# Substitutions in a minibinder for 7,8-dihydroneopterin aldolase

The target was 7,8-dihydroneopterin aldolase from Actinomycetes.

Target sequence: MSTKRPSPPPKHDRPTKEGPTVPPPSVPNTPVTAASRTTFPPHPVTYGRSVDTTDTITLTGLRVHGRHGVFEFERQRGQDFIIDVVLTTSTAAAAASDNLADTIDYGALADSLAHIVAGEPVNLLETLAQRLADACLADPRVIDTTVTVHKPQAPIAHAFSDVAVTIRRSRAL

Starting binder sequence: NKEAEEKDAQLAAAISAKFAQIMRVLKRAGGGMNVPYSSMSEENLAELDSAIDQMPEHQREYQESQRRAAQQ

The two are predicted to dock like this:
Amino acid sequence: MSTKRPSPPPKHDRPTKEGPTVPPPSVPNTPVTAASRTTFPPHPVTYGRSVDTTDTITLTGLRVHGRHGVFEFERQRGQDFIIDVVLTTSTAAAAASDNLADTIDYGALADSLAHIVAGEPVNLLETLAQRLADACLADPRVIDTTVTVHKPQAPIAHAFSDVAVTIRRSRAL
Amino acid sequence: NKEAEEKDAQLAAAISAKFAQIMRVLKRAGGGMNVPYSSMSEENLAELDSAIDQMPEHQREYQESQRRAAQQ
Repeated sequence: MSTKRPSPPPKHDRPTKEGPTVPPPSVPNTPVTAASRTTFPPHPVTYGRSVDTTDTITLTGLRVHGRHGVFEFERQRGQDFIIDVVLTTSTAAAAASDNLADTIDYGALADSLAHIVAGEPVNLLETLAQRLADACLADPRVIDTTVTVHKPQAPIAHAFSDVAVTIRRSRAL
Repeated sequence: NKEAEEKDAQLAAAISAKFAQIMRVLKRAGGGMNVPYSSMSEENLAELDSAIDQMPEHQREYQESQRRAAQQ
């Protein structure tokens, strides 16, 4: 295995697992004996993607002035960036309790994302998107996030409708 | 609509021209993306700032035109 990059497998799937002297409990390595098939451990490394939810919370069109880019004039003058995030997270508890504590506080999240975009400049949209994804995943109830950073006023020599970077990140197993 | 297409082409040409103006100023001022404002003459800064103000205006206008066309 794993010679190359992941070797496999992944962060998304990585395969290592503890105790490698016997087959690790990764995909073929999980001891899927009949005795253990009915449960998954509650351990954080087994969180994986949500087993029972496709629910999402979406924040779209968050417009924030920032100074990201490779040109010094971008660092000096800045421009607007537009952020979209999709959070994969169960909404069942919040729906049952009607309690703000049981859901993602998207107002507080928006403040955190805006603070990052308005903060220390970076060169690349990919770097900015990664930092925003990290903020989305700070709440352990968020299983996966998709983050898009739009830079509609990017200084390039062509008319265009938009330029954006979209990344997807999942909680580490 | 031919009138809208002609205006879009004019905006695209203006955007390209302003980008070229920016690059010419940066080349005169030291040749790199990281040329500090503090190292530029007042004349170069004024020309740079003018182009940096105008290029996004053309780009926003082009983008608004594209949004209007998509809504029809």

Nothing here was measured in a lab: the structures and the outcomes are all computed predictions.

## Design 1: D49E

The D49E variant and the starting binder, which served as the first working design, were predicted to bind about equally well. Asp49, in the binder's second helix, had formed a salt bridge with the target's Arg77. The longer glutamate kept the negative charge but only grazed that arginine. The binder's Asp53 also paired with Arg77, which may have cushioned the loss. The substitution was not kept.

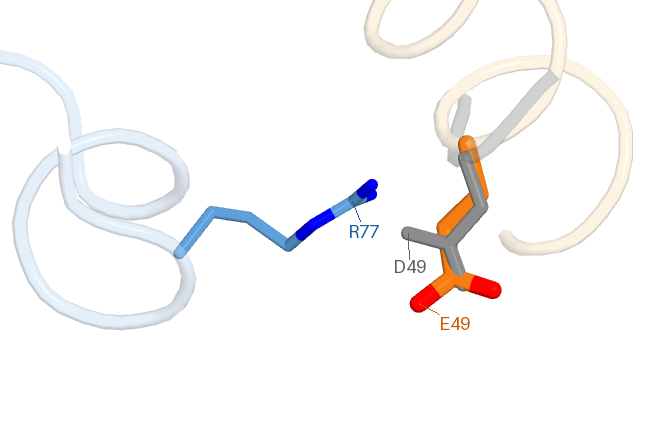
D49E beside the target's Arg77, with the old side chain in gray, the new one in orange and the target in blue. Dashes in these pictures mark polar contacts in a single prediction; the text follows the consensus of the predictions, so the two can differ.

## Design 2: M33K

M33K likely left complex formation unaffected. Met33, in a binder loop, lay against the target's Val70 and Phe71 and shared a backbone-to-backbone hydrogen bond with its Glu72. Lysine preserved all of this, plausibly because its long hydrocarbon stem can pack much as methionine does, and the hydrogen bond needs no side chain. The working design retained Met33.

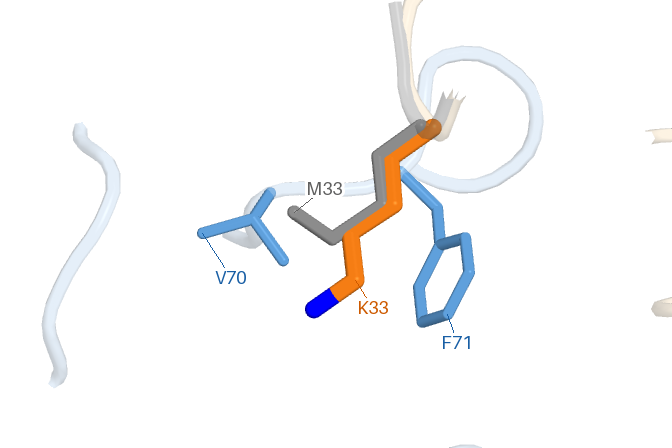
M33K with the target's Val70 and Phe71.

## Design 3: S16W, F19S, I22L and Y37H

The variant combining S16W, F19S, I22L and Y37H was predicted to bind far less avidly than the working design. In the binder's first helix, Ser16 had brushed the target's Ala157, Phe19 had covered its Pro155, Ile156 and Ala157, and Ile22 had met its Phe73. Tyr37, in the binder's loop, had rested on the target's Phe73 and Gln76.

The variant could not be placed reliably on the target, so its new contacts were unknown. Trading a broad hydrophobic ring for a small polar serine at position 19 was a plausible cause, but any of the four substitutions could have contributed. All were discarded.

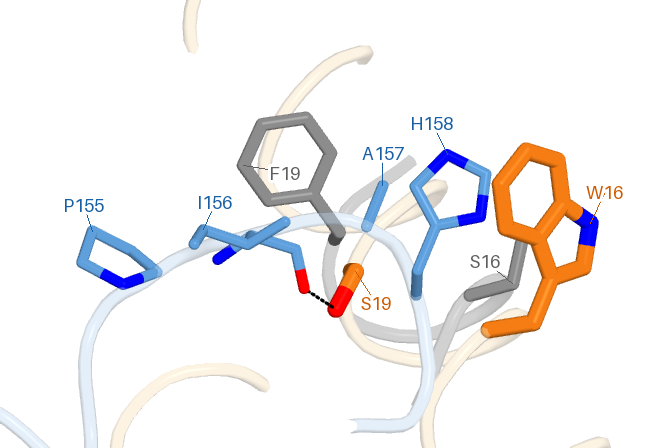
F19S and S16W with the target's Pro155, Ile156, Ala157 and His158.

## Design 4: Q54E

Predicted binding strength for the Q54E variant seemed level with that of the working design. Neither glutamine nor glutamate at this second-helix position made lasting contact with the target, so the added charge apparently had little to act on. The binder kept Gln54.

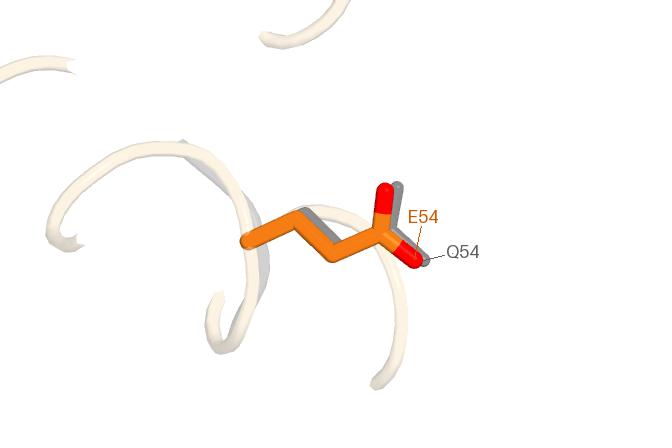
Q54E on the binder, with no target residue near enough to be drawn.

## Design 5: Q59S

The Q59S variant was modelled as a weaker binder than the working design. From the second helix, Gln59 had nestled against the target's Gln153, Ala159 and Phe160 and hydrogen-bonded to the backbone of its His158 and Phe160. Serine offered only a hydrogen bond to Gln153. Although still polar, it was probably too short to fill the space along this target loop, and Gln59 stayed.

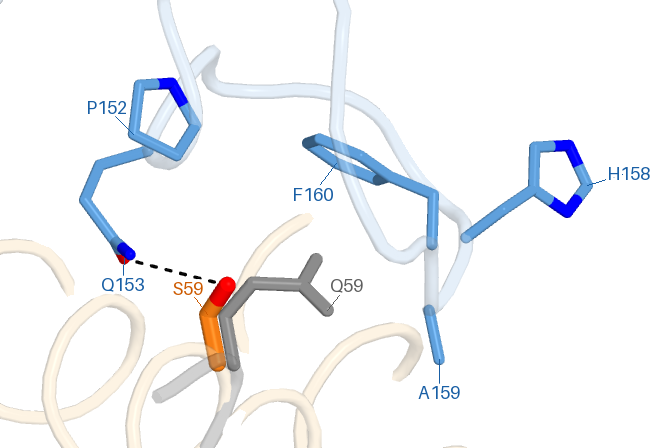
Q59S with the target's Pro152, Gln153, His158, Ala159 and Phe160.

## Design 6: S16K, S41T, D49E and H58Y

Set against the working design, the variant with S16K, S41T, D49E and H58Y was predicted to bind tighter. The contacts did not reveal why. The binder's Lys16 skimmed the target's Ala157 as serine had, while positions 41 in the loop and 58 in the second helix had no steady partner before or after. This time Glu49 preserved the salt bridge to the target's Arg77.

D49E alone had made no clear difference, and the gain could not be assigned to any one substitution. All four were carried into the new working design.

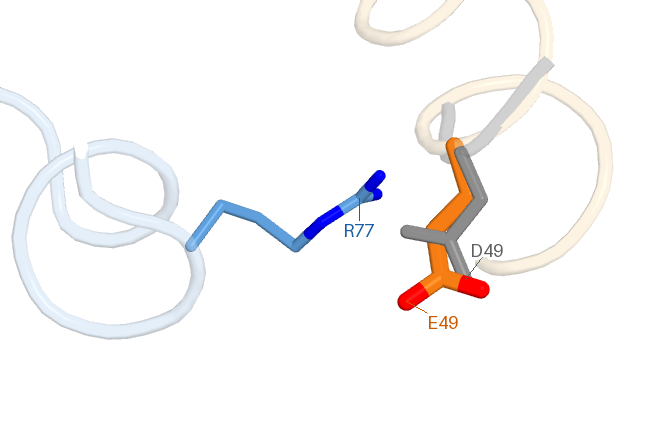
D49E, one of this design's substitutions, beside the target's Arg77.

## Design 7: M33K

In this new background, M33K likely had no effect on complex formation. Lysine again matched methionine's packing against the target's Val70 and Phe71 and kept the backbone hydrogen bond to its Glu72. The repeat suggested that this loop position could accept a charged tip on a long side chain. Met33 remained.

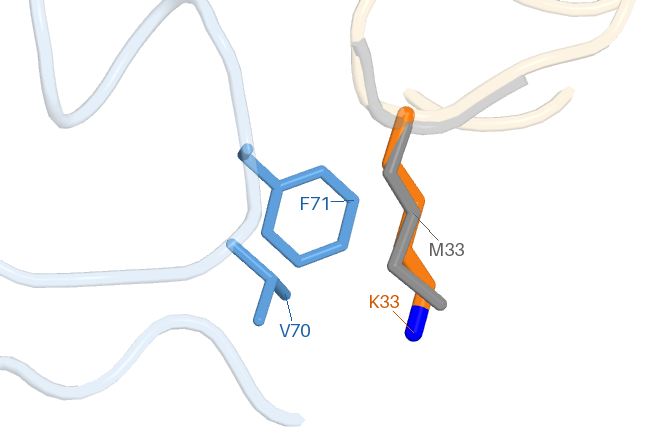
M33K next to the target's Val70 and Phe71.

## Design 8: I15V

The I15V variant was expected to bind about as well as the working design. There, Ile15 in the first helix leaned on the target's His158 and Ala159. Valine, one carbon smaller, held on to Ala159 alone. A compact hydrophobic side chain seemed sufficient, but with no gain the substitution was set aside.

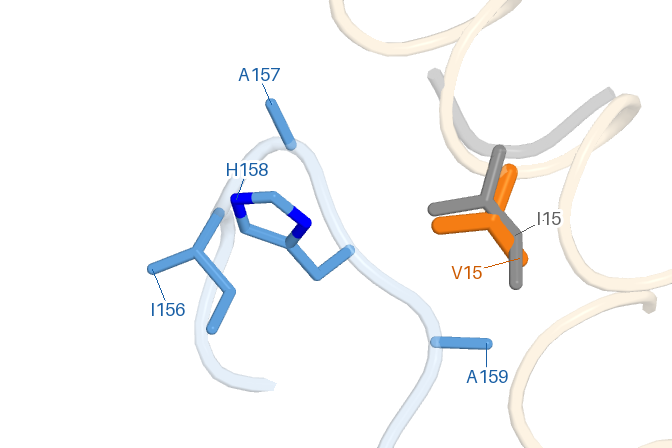
I15V with the target's Ile156, Ala157, His158 and Ala159.

## Design 9: R60E

Computed binding strength for the R60E variant was far lower than for the working design. Arg60, in the second helix, had made only glancing contact with the target's Gln153, and the variant yielded no trustworthy bound arrangement. So faint a contact did not explain so large a drop. Reversing the charge may have disturbed the local electrostatics or the binder's own structure. Arg60 was retained.

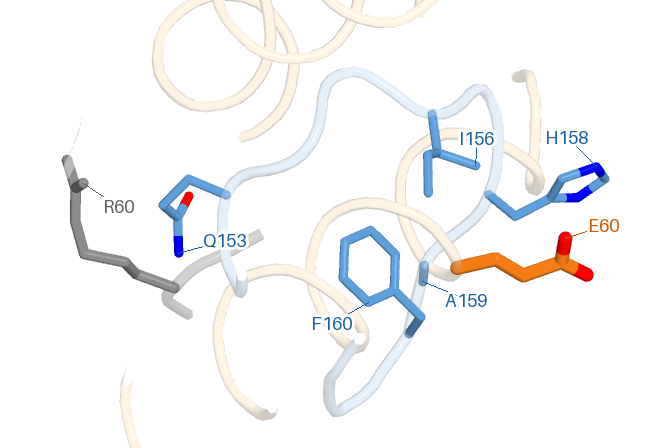
R60E, overlaid on the earlier design's pose, with the target's Gln153, Ile156, His158, Ala159 and Phe160.

## Design 10: K16S

The K16S variant was no different from the working design in predicted binding. It restored the first helix's original serine, which, like lysine, only just reached the target's Ala157. This implied that Lys16 was not needed to sustain the gain in design 6, though it stayed in the working design.

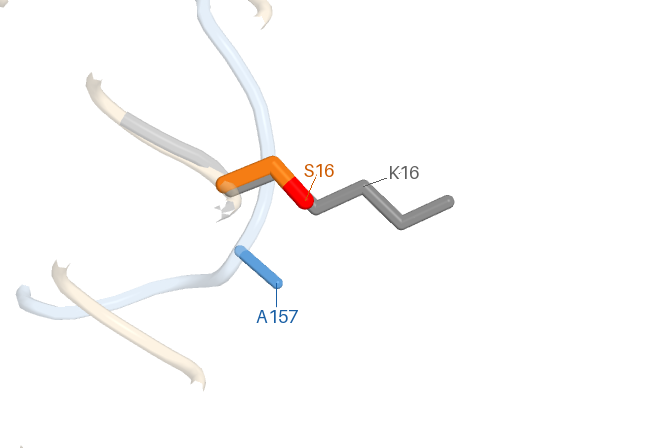
K16S beside the target's Ala157.

## Design 11: Q63K

Compared with the working design, the Q63K variant was predicted to bind more weakly. Gln63, in the second helix, had hydrogen-bonded to the target's Gln153 and to the backbone of its Pro152 and Phe160, while resting against Ser161. Lysine kept the Pro152 bond and the Ser161 packing and added a bond to the Ser161 backbone, but lost the links to Gln153 and Phe160.

A glutamine amide can both donate and accept hydrogen bonds, whereas lysine's tip only donates, which may have suited this loop less well. The substitution was dropped.

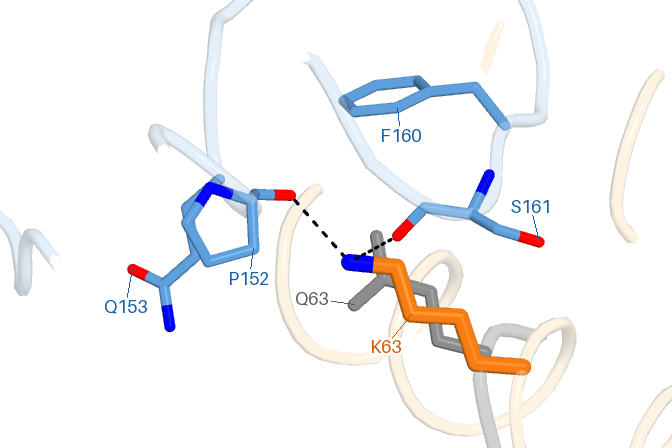
Q63K with the target's Pro152, Gln153, Phe160 and Ser161.

## Design 12: P56Q

P56Q likely favored complex formation. Pro56, in the second helix, had sat against the target's Gln153. Glutamine maintained that contact and added a hydrogen bond to the target's Arg77, spanning two separate stretches of the target chain. Removing a proline may also have eased strain in the helix.

Other contacts shifted too. The binder's Leu26 now touched the target's Phe73, and Glu49 packed against Arg77. The binder's Gln59 gained a hydrogen bond to the backbone of the target's Ala154, while giving up its Ala159 packing and its bonds to His158 and Phe160, so those particular links appeared dispensable. P56Q joined the working design.

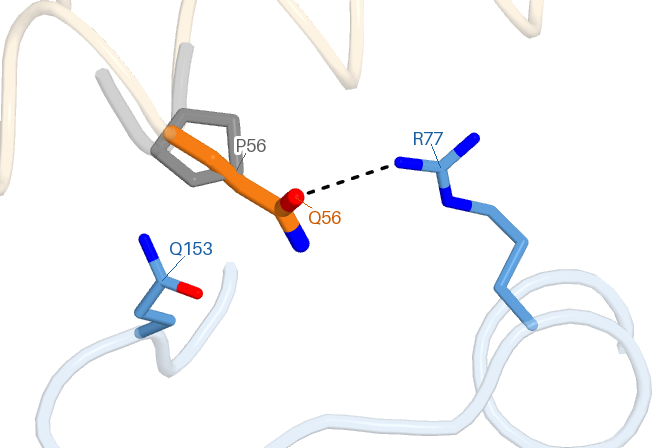
P56Q with the target's Arg77 and Gln153, the old binder overlaid on the new pose.

## Design 13: L26W

The L26W variant was expected to bind less avidly than the working design. Leu26, in the first helix, had contacted both Phe71 and Phe73 of the target. Tryptophan met Glu72 and Phe73 instead. Its bulky ring probably fitted this spot poorly, exchanging a hydrophobic partner for a charged one. The binder kept Leu26.

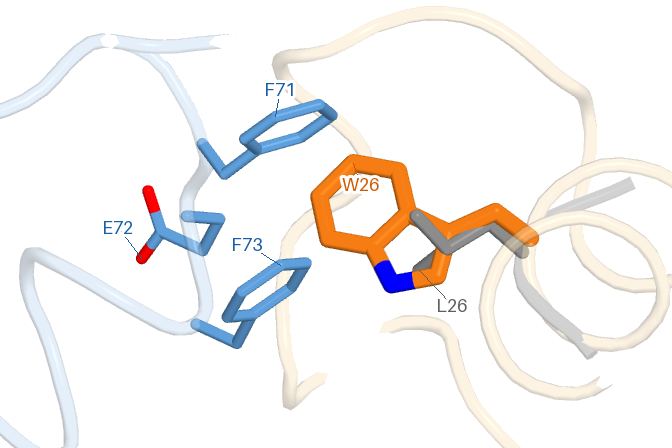
L26W with the target's Phe71, Glu72 and Phe73.

## Design 14: A12L, E49I, R60N and Q66H

With A12L, E49I, R60N and Q66H together, predicted binding strength was far lower than for the working design. In the first helix, Ala12 had grazed the target's Ala159, whereas leucine settled against its His158. In the second, Ile49 lost glutamate's salt bridge and packing with the target's Arg77, Asn60 turned a faint contact with its Gln153 into a hydrogen bond, and His66 lost glutamine's light touch on its Ser161.

Removing the charge at binder position 49 and replacing Arg60 again were both reasonable suspects, but neither was isolated here. None of the four was kept.

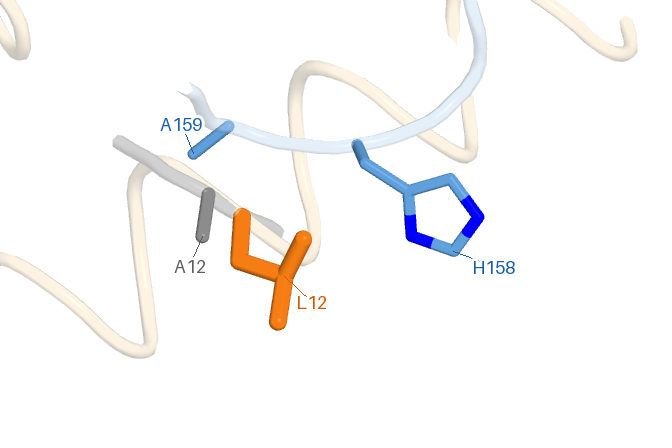
A12L with the target's His158 and Ala159.

## Design 15: F19M, M33R, N34Q and Q54E

The variant carrying F19M, M33R, N34Q and Q54E was no different from the working design in modelled binding. The binder's Met19 covered the target's Pro155, Ile156 and Ala157 as phenylalanine had, suggesting that an aromatic ring was optional. In the binder's loop, Arg33 reproduced methionine's contacts, and Gln34, like asparagine, skimmed the target's Val70 and Glu72. Position 54 still had no steady partner. The working design was left unchanged.

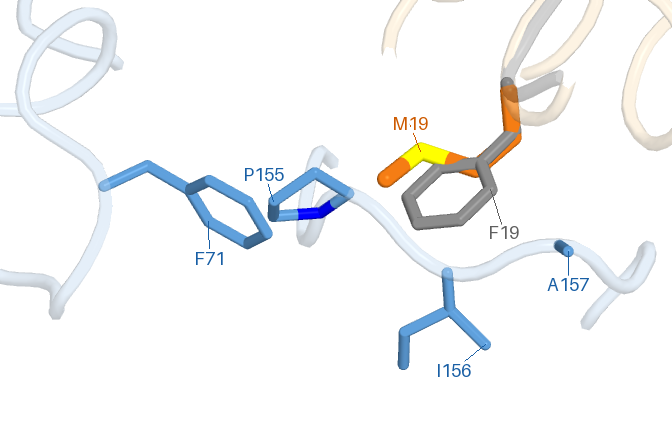
F19M with the target's Phe71, Pro155, Ile156 and Ala157.

## The resulting binder

Design 12 was the best overall, carrying S16K, S41T, D49E, P56Q and H58Y. It was predicted to bind far better than the starting binder, with a confidently modelled interface.

Final sequence: NKEAEEKDAQLAAAIKAKFAQIMRVLKRAGGGMNVPYSSMTEENLAELESAIDQMQEYQREYQESQRRAAQQ

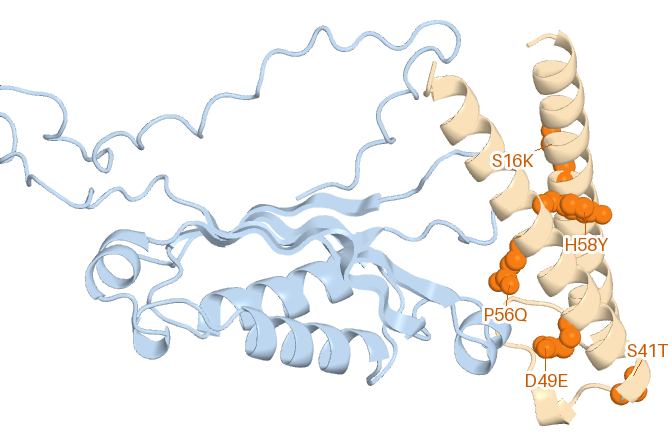
The whole final complex, with the target in pale blue, the binder in pale orange and the side chains that differ from the start as orange spheres.

## What this target wants from a binder

The predictions favored hydrophobic cover for two target patches. Binder residues Ile22, Met23, Leu26, Met33, Tyr37 and Ile52 gathered around the target's Val70, Phe71 and Phe73, while Ile15, Phe19, Met55 and Tyr62 lined its loop from Pro155 to Phe160. Valine was tolerated at binder position 15, methionine at 19, and long charged side chains such as lysine and arginine at 33.

On the polar side, they favored acidic residues at binder positions 49 and 53 facing the target's Arg77, a glutamine at 56 reaching both Arg77 and Gln153, and glutamines at 59 and 63 bonding to the target's loop backbone.

They argued against tryptophan at binder position 26, serine at 59, lysine at 63 and especially glutamate at 60, despite that position's slight contact. The combinations containing F19S or E49I also fared very poorly, though neither substitution was tried alone.